# Designing a minibinder for a bacterial MmcQ/YjbR protein

The target is a bacterial DNA-binding protein of the MmcQ/YjbR family.

Target sequence: MAKAKRHTPRKTKAKRGVNYARVQEIARELPGVEDSTSYGTPALKVRGTLLARLKEDGETLVLKTTFTDRELLLGAAPDVFYLTDHYLKYPWILVRLPQIDESFLRELMAEAWQLSAPASLVKEREKG

Starting minibinder: QDEEFAGLPPPPPSQLPAILRVMRMAVAGASLADARREARRLGISDRRFEYLVHRVFGPEYLRQ

This is the structural model for those sequences.
Amino acid sequence: MAKAKRHTPRKTKAKRGVNYARVQEIARELPGVEDSTSYGTPALKVRGTLLARLKEDGETLVLKTTFTDRELLLGAAPDVFYLTDHYLKYPWILVRLPQIDESFLRELMAEAWQLSAPASLVKEREKG
Amino acid sequence: QDEEFAGLPPPPPSQLPAILRVMRMAVAGASLADARREARRLGISDRRFEYLVHRVFGPEYLRQ
């Protein structure tokens, strides 16, 4: 009995958003990704290279991107994506996890993996 | 500026991949006309397309 007062939202599928545990599950599907820490919070690395980290608020994912894609994402969905001055000169974007659709996050994480993983590992995955 | 953002509803989640694809076309060198045509085909409104072009490429890109 999920206590009557603590039922999990029945619209997990209909309501957009993910939590960090789900982010970790998605990341483990990517070759070579491991859980780590960065700046005192949970992070994800591929072969030692930072791919993503969770901000101190527990709901914002700092995710590797390109400067070009960052501008596109900030323009397309400012309710989901944002940037602070700290990251201005580095190719990262801030993702509001409660606002992003899981399937789109999966796509963005695969792209972050391609940017962060060693070339040999990327080529290995491309062959399937 | 914020009023411009507030005047456009957030895109449906299902539209974000199409939006990203169209804008990536433009970045990759497709003509503005070709990118606009693809945006229309994918159901992206002209207003949203023009807003995104302005934000990504700047006001100069929209003309001369």

All structures and binding effects here are computational predictions, with no laboratory measurements behind them.

## The binder's first and third helices

Problem: What happens when the binder's Pro13 goes to Ile and Met23 to Phe, both in helix 1?

Solution: Predicted binding is essentially unchanged. Position 13 trades the target's Arg16 for its Asp101, while Phe23 rests on target Leu72 as methionine did. Binder Arg55 gains a hydrogen bond to the backbone of target Glu71, without net benefit. The starting design remains the current lead.

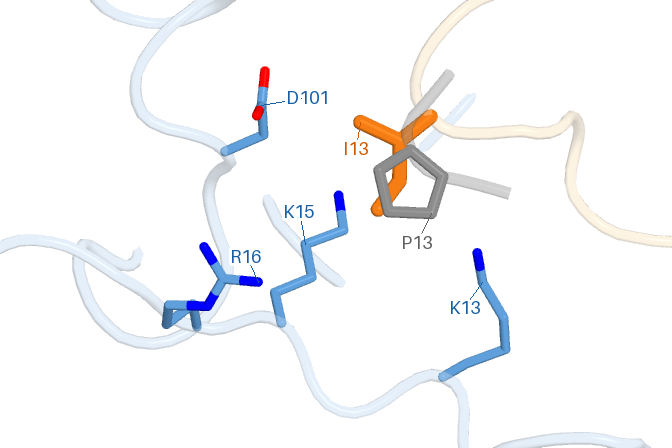
Pro13 to Ile near target Arg16 and Asp101, with the old side chain gray, the new one orange and target residues blue. In every panel, a dashed line is a polar contact in that particular model; the description keeps to bonds found in a majority of the models.

Problem: How does the binder respond to Arg24 to Ser in helix 1 and Arg55 to Phe in helix 3?

Solution: Predicted binding is sharply reduced, and the variant cannot be placed reliably. Arg24 formed salt bridges with target Asp69 and Glu111, while Arg55 lay against target Gly75. Short, neutral serine cannot replace that charge pairing, a plausible cause, though Phe55 may contribute. Both edits are dropped.

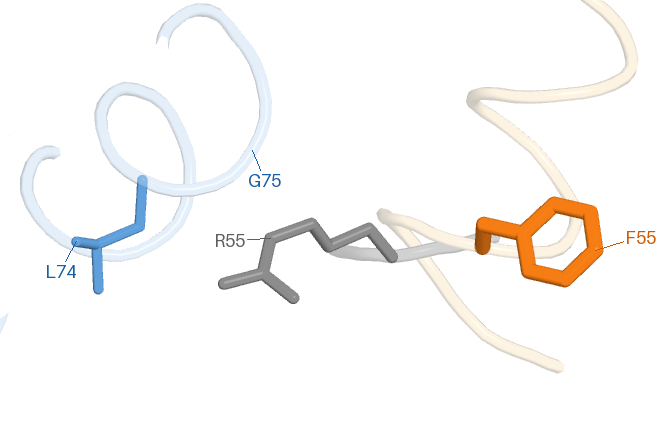
Arg55 to Phe, overlaid on the earlier pose beside target Leu74 and Gly75.

Problem: What about Pro17 to Gly in helix 1, with Val56 to Ser in helix 3?

Solution: The modelled interaction gets much stronger, and this becomes the current lead. Pro17 sat against target Phe104, and Val56 against target Glu71 and Leu72; their replacements only graze the surface. Binder Val27 now reaches Leu72, while binder Leu52 leaves target Gly75. Smaller side chains may let the helices settle better, but the contacts do not clearly explain the gain.

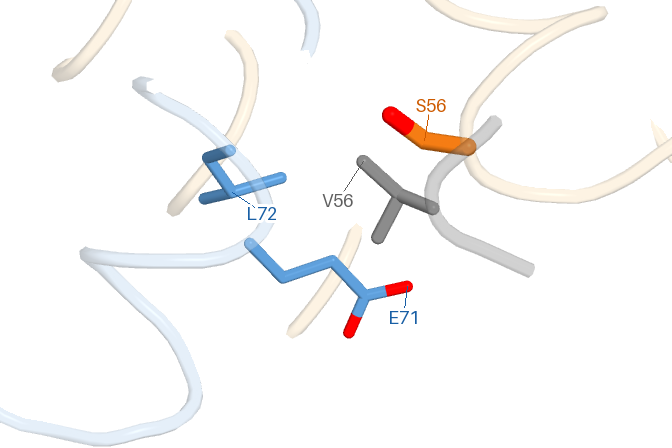
Val56 to Ser beside target Glu71 and Leu72.

## The hydrophobic patch and its rim

Problem: Does the binder benefit from Leu20 to Phe, in helix 1, plus Arg55 to Lys?

Solution: The pair is predicted to destabilize the complex and is set aside. Leu20 nestles against the target's hydrophobic Leu72, Leu73 and Phe104. Phenylalanine keeps these and adds target Asp69 and Leu108, while Lys55 stays on target Gly75. The ring may crowd the site, so more contact need not mean a better fit.

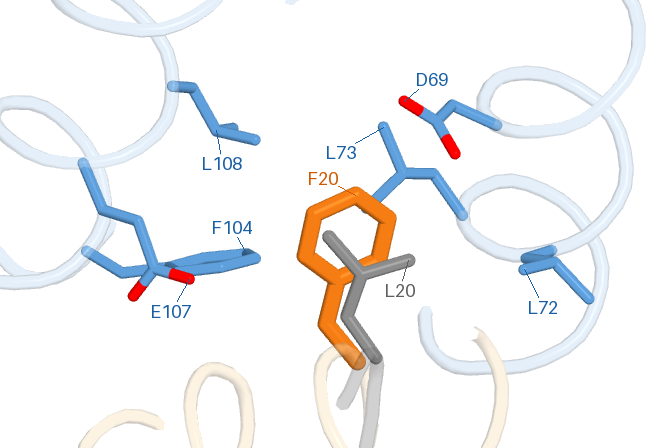
Leu20 to Phe among target Asp69, Leu72, Leu73, Phe104 and Leu108.

Problem: Where do Leu16 to Gln and Met23 to Leu, both in helix 1, take the design?

Solution: Predicted binding is improved, so both edits join the current lead. Leu16 touched target Ala77 and Phe104. Glutamine keeps Phe104, adds Ile100 and hydrogen bonds to the target backbone at Gln99 and Asp101, suggesting that this rim welcomes a polar group. Leu23 still covers target Leu72, which binder Phe57 now also reaches. Binder Pro10 and Pro13 meet target Asp79 and Asp101, respectively.

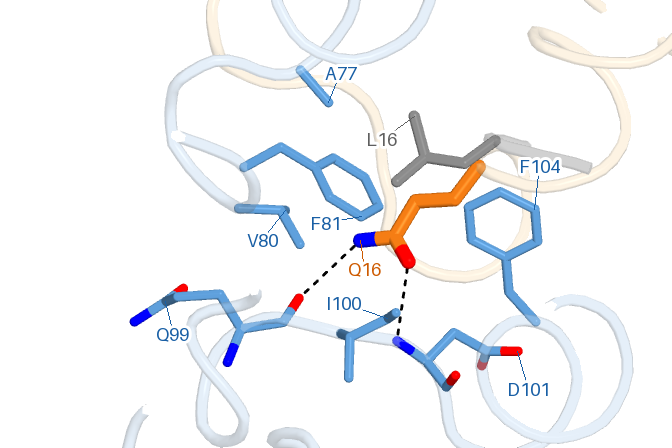
Leu16 to Gln near target Ala77, Gln99, Ile100, Asp101 and Phe104.

Problem: Next round, what follows from Gln16 to Glu and Val27 to Ala in helix 1?

Solution: The modelled interaction gets far weaker, with no dependable pose, and the current lead stays. Glutamate lacks glutamine's hydrogen-bond donor and would put negative charge near target Asp101. Alanine would offer less surface to target Thr68 and Leu72 than Val27 does. Either could be responsible.

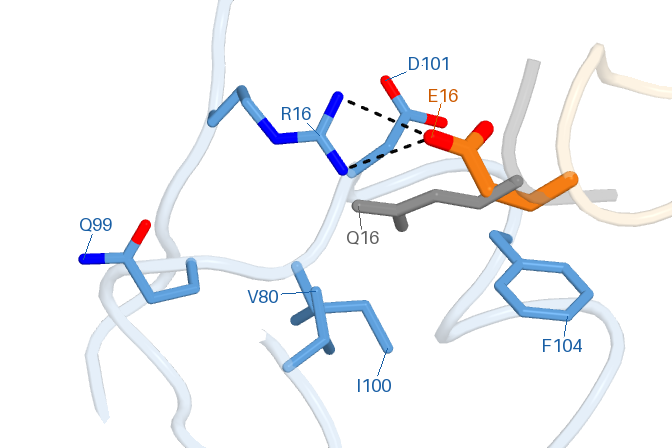
Gln16 to Glu near target Gln99, Asp101 and Phe104.

Problem: How do Gly17 to Glu in helix 1 and Tyr51 to Gln in helix 3 fare?

Solution: They are predicted to diminish binding greatly, leaving the placement uncertain, and neither is kept. Gly17 skims target Phe104 and Glu107, and Tyr51 only brushes target Gly75. A glutamate at 17 could be both cramped and repelled by Glu107.

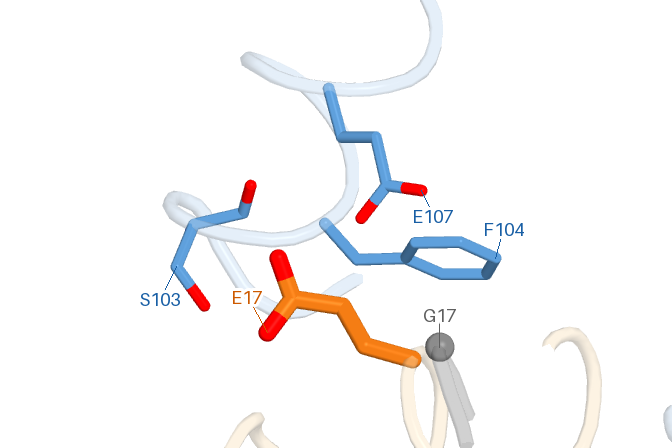
Gly17 to Glu beside target Ser103, Phe104 and Glu107.

Problem: What is the effect of Leu20 to Asn together with Tyr51 to Phe?

Solution: Predicted binding drops steeply, no trustworthy pose emerges, and the pair is discarded. Asparagine would bury a polar amide against target Leu72, Leu73 and Phe104, where leucine's hydrocarbon sat. That seems costlier than removing a hydroxyl from the peripheral Tyr51, although the edits are not tested apart.

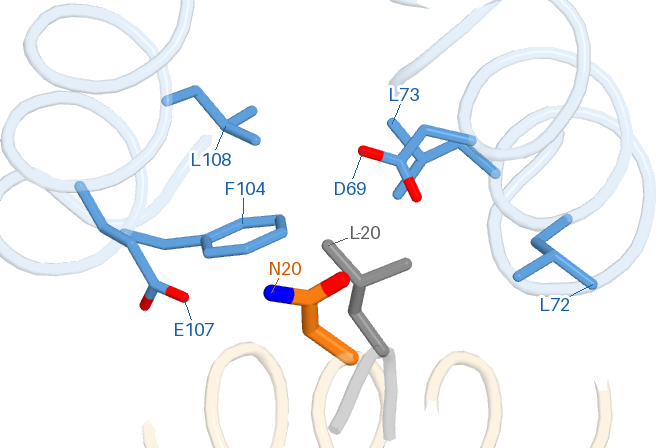
Leu20 to Asn, superimposed on the earlier pose among target Leu72, Leu73 and Phe104.

Problem: What do Pro11 to Tyr, in the loop before helix 1, and Pro13 to His do?

Solution: They are predicted to destabilize the complex severely, so the current lead holds. Tyr11 leans on target Ala76, which proline hardly reached. His13 keeps target Asp101 and adds a hydrogen bond to the backbone of target Gln99. These contacts do not explain the loss; perhaps the prolines help hold this stretch in shape.

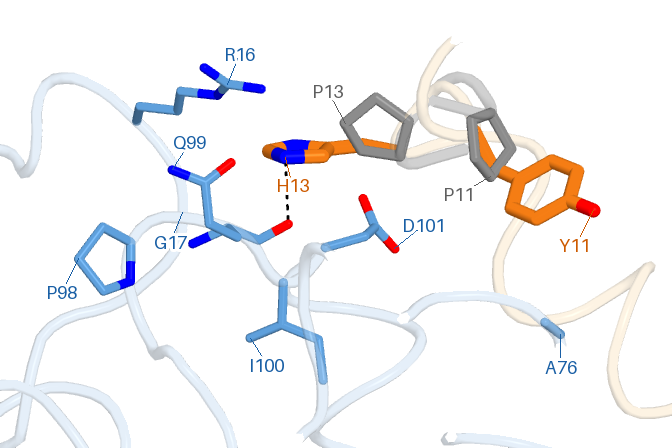
Pro11 to Tyr and Pro13 to His near target Ala76, Gln99 and Asp101.

Problem: How does Leu20 to Val combine with Phe57 to Trp in helix 3?

Solution: The modelled interaction weakens markedly, and both edits are left behind. The shorter Val20 retains target Phe104 but loses Leu72 and Leu73, and Trp57 has no stable contact where phenylalanine met Leu72. Binder Ile19 picks up target Ala76, while Val27 slips off target Thr68. Thinner coverage of the hydrophobic patch is the likely cost.

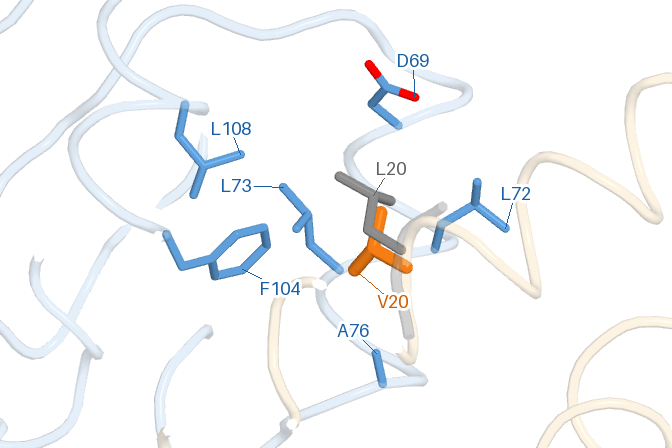
Leu20 to Val near target Leu72, Leu73 and Phe104.

## Position 16 and the acidic side of the site

Problem: What comes of Gln16 to Ser with Ser56 to Pro?

Solution: Predicted binding is heavily reduced, with no credible placement, and the current lead is retained. Serine is probably too short to reach the target's Gln99 backbone or Phe104 as glutamine does. Ser56 makes only glancing contact with target Leu72, but proline could distort helix 3.

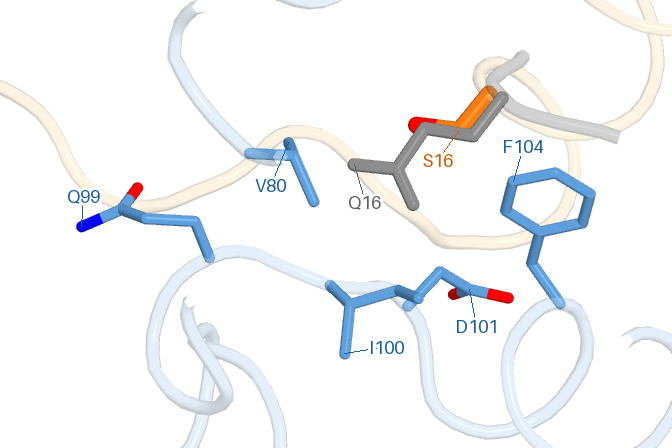
Gln16 to Ser, set on the earlier pose near target Gln99, Asp101 and Phe104.

Problem: And if the round pairs Gln16 to Met with Arg24 to Asn?

Solution: This is predicted to diminish binding drastically; the pose is unresolved and the edits are dropped. Methionine cannot donate Gln16's hydrogen bonds, and neutral asparagine cannot form Arg24's salt bridges with target Asp69 and Glu111. The result echoes the earlier serine at 24, so it says little about methionine alone.

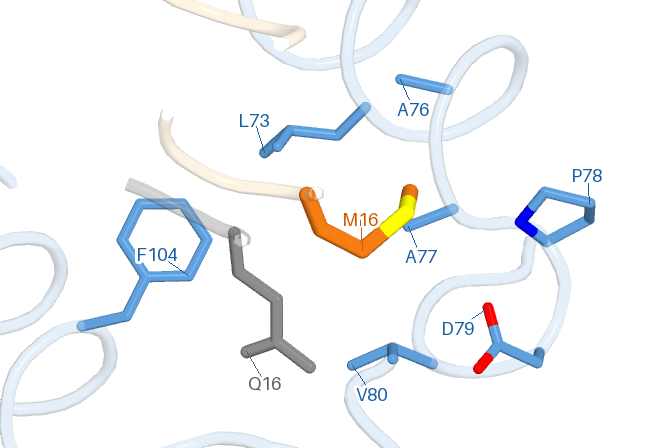
Gln16 to Met, overlaid on the earlier pose near target Ala77, Val80 and Phe104.

Problem: What happens with Leu23 to Met and Arg24 to Lys?

Solution: The modelled interaction becomes much weaker, and the current lead stands. Lysine keeps the salt bridge to target Asp69 but loses Glu111. Met23 still touches target Leu72, though binder Phe57 leaves it, and binder Pro11 gains target Ala77. Arginine's broad guanidinium group seems better able to span the acids, but reverting position 23 may also matter.

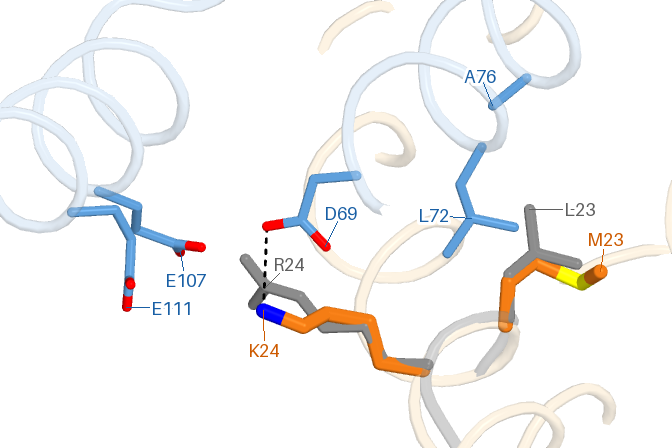
Arg24 to Lys and Leu23 to Met near target Asp69, Leu72 and Glu111.

Problem: How does Gln16 to Ile perform alongside Ile19 to Val in helix 1?

Solution: Predicted binding is reduced, so neither edit carries forward. Ile16 lies on target Ala77 and Phe104, like the original leucine, and gives up glutamine's backbone hydrogen bonds. Position 19 stays at the fringe of target Ala76. A purely hydrocarbon side chain may suit the partly polar rim less well.

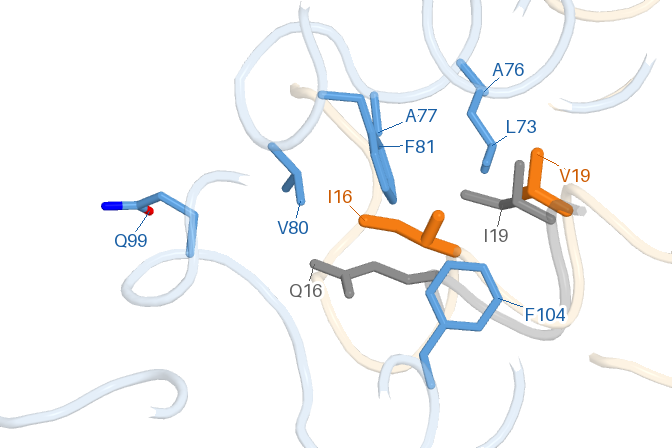
Gln16 to Ile and Ile19 to Val near target Ala76, Ala77 and Phe104.

Problem: What is the result of Gln16 to Lys and Leu23 to Pro?

Solution: The pair is predicted to destabilize the complex greatly, yields no reliable pose and is discarded. Proline would probably kink helix 1 just where Leu23 meets target Leu72. That could mask whatever lysine does in place of glutamine's hydrogen bonds.

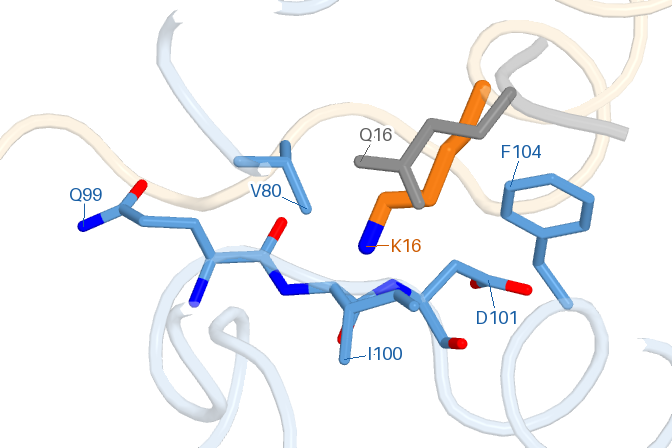
Gln16 to Lys, placed on the earlier pose near target Gln99, Asp101 and Phe104.

Problem: What changes with Gln16 to His and Arg55 to Lys?

Solution: These edits are predicted to boost binding, and both enter the current lead. His16 forgoes glutamine's hydrogen bonds and fits against target Ala77, Val80 and Phe104. Lys55 stays on target Gly75 but loses arginine's hydrogen bond to its backbone, and binder Pro10 leaves target Asp79. Histidine's flat, polar ring may fit the rim well, though neither edit is isolated. Lysine's success here also casts more suspicion on Phe20, its earlier partner.

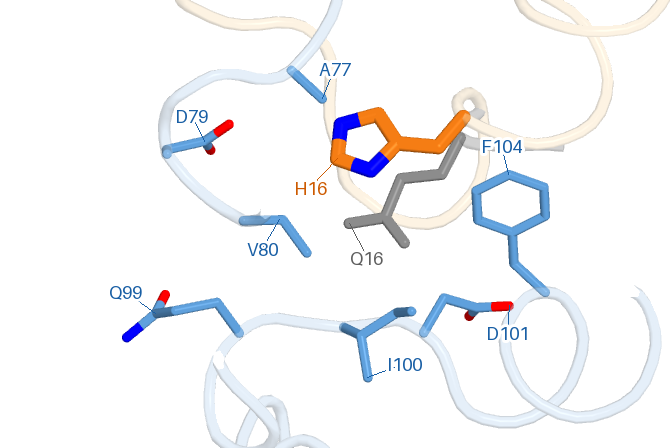
Gln16 to His among target Ala77, Val80 and Phe104.

Problem: How does the design take Leu23 to Ile and Arg24 to Glu?

Solution: Predicted binding falls sharply, with no convincing pose, and the current lead is kept. Arg24 now pairs with target Asp69, Glu107 and Glu111, all of which should repel glutamate. That probably outweighs swapping Leu23 for its isomer over target Leu72.

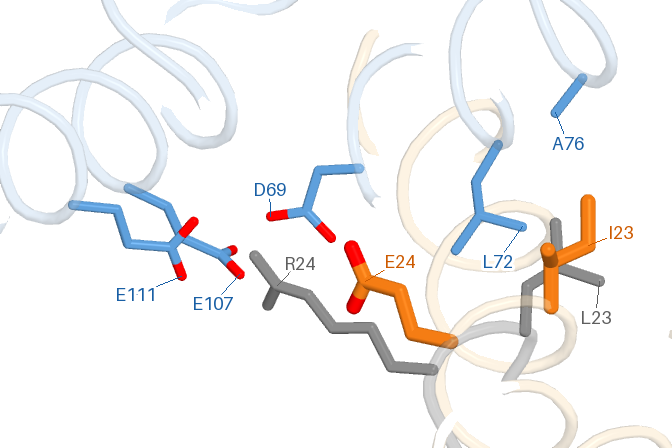
Arg24 to Glu and Leu23 to Ile, superimposed on the earlier pose near target Asp69, Leu72, Glu107 and Glu111.

## What this target wants

The best design carries Leu16 to His, Pro17 to Gly, Met23 to Leu, Arg55 to Lys and Val56 to Ser. Its predicted binding is greatly improved over the start, with a confidently modelled interface.

Final sequence: QDEEFAGLPPPPPSQHGAILRVLRMAVAGASLADARREARRLGISDRRFEYLVHKSFGPEYLRQ

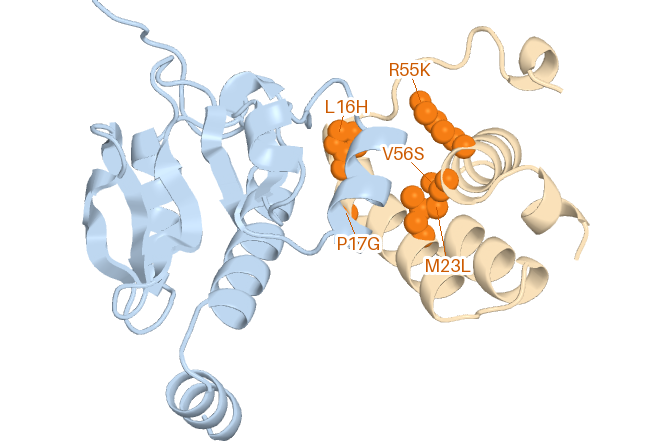
The final complex, with the target pale blue, the binder pale orange and side chains that differ from the start as orange spheres.

The predictions favor a hydrophobic face on helix 1, flanked by positive charge. Binder Leu20 covers target Leu72, Leu73 and Phe104; variants with larger, shorter or polar replacements all fare worse. Binder Leu23, Val27 and Phe57 complete the cover over Leu72. Arginine is preferred at 24, facing target Asp69, Glu107 and Glu111, with binder Arg21 also pairing with Glu107. Even the variant with lysine at 24 falls far short.

At the rim, the favored designs have histidine or glutamine at 16, both polar yet large enough to reach target Phe104. They have small residues at 17 and 56, while binder Leu52 and Lys55 rest on target Ala76 and Gly75.

The predictions argue against acidic residues at 16, 17 or 24, new prolines within the helices, and replacing Pro11 and Pro13 together. Because every edit comes with a partner, these single-position preferences remain inferences.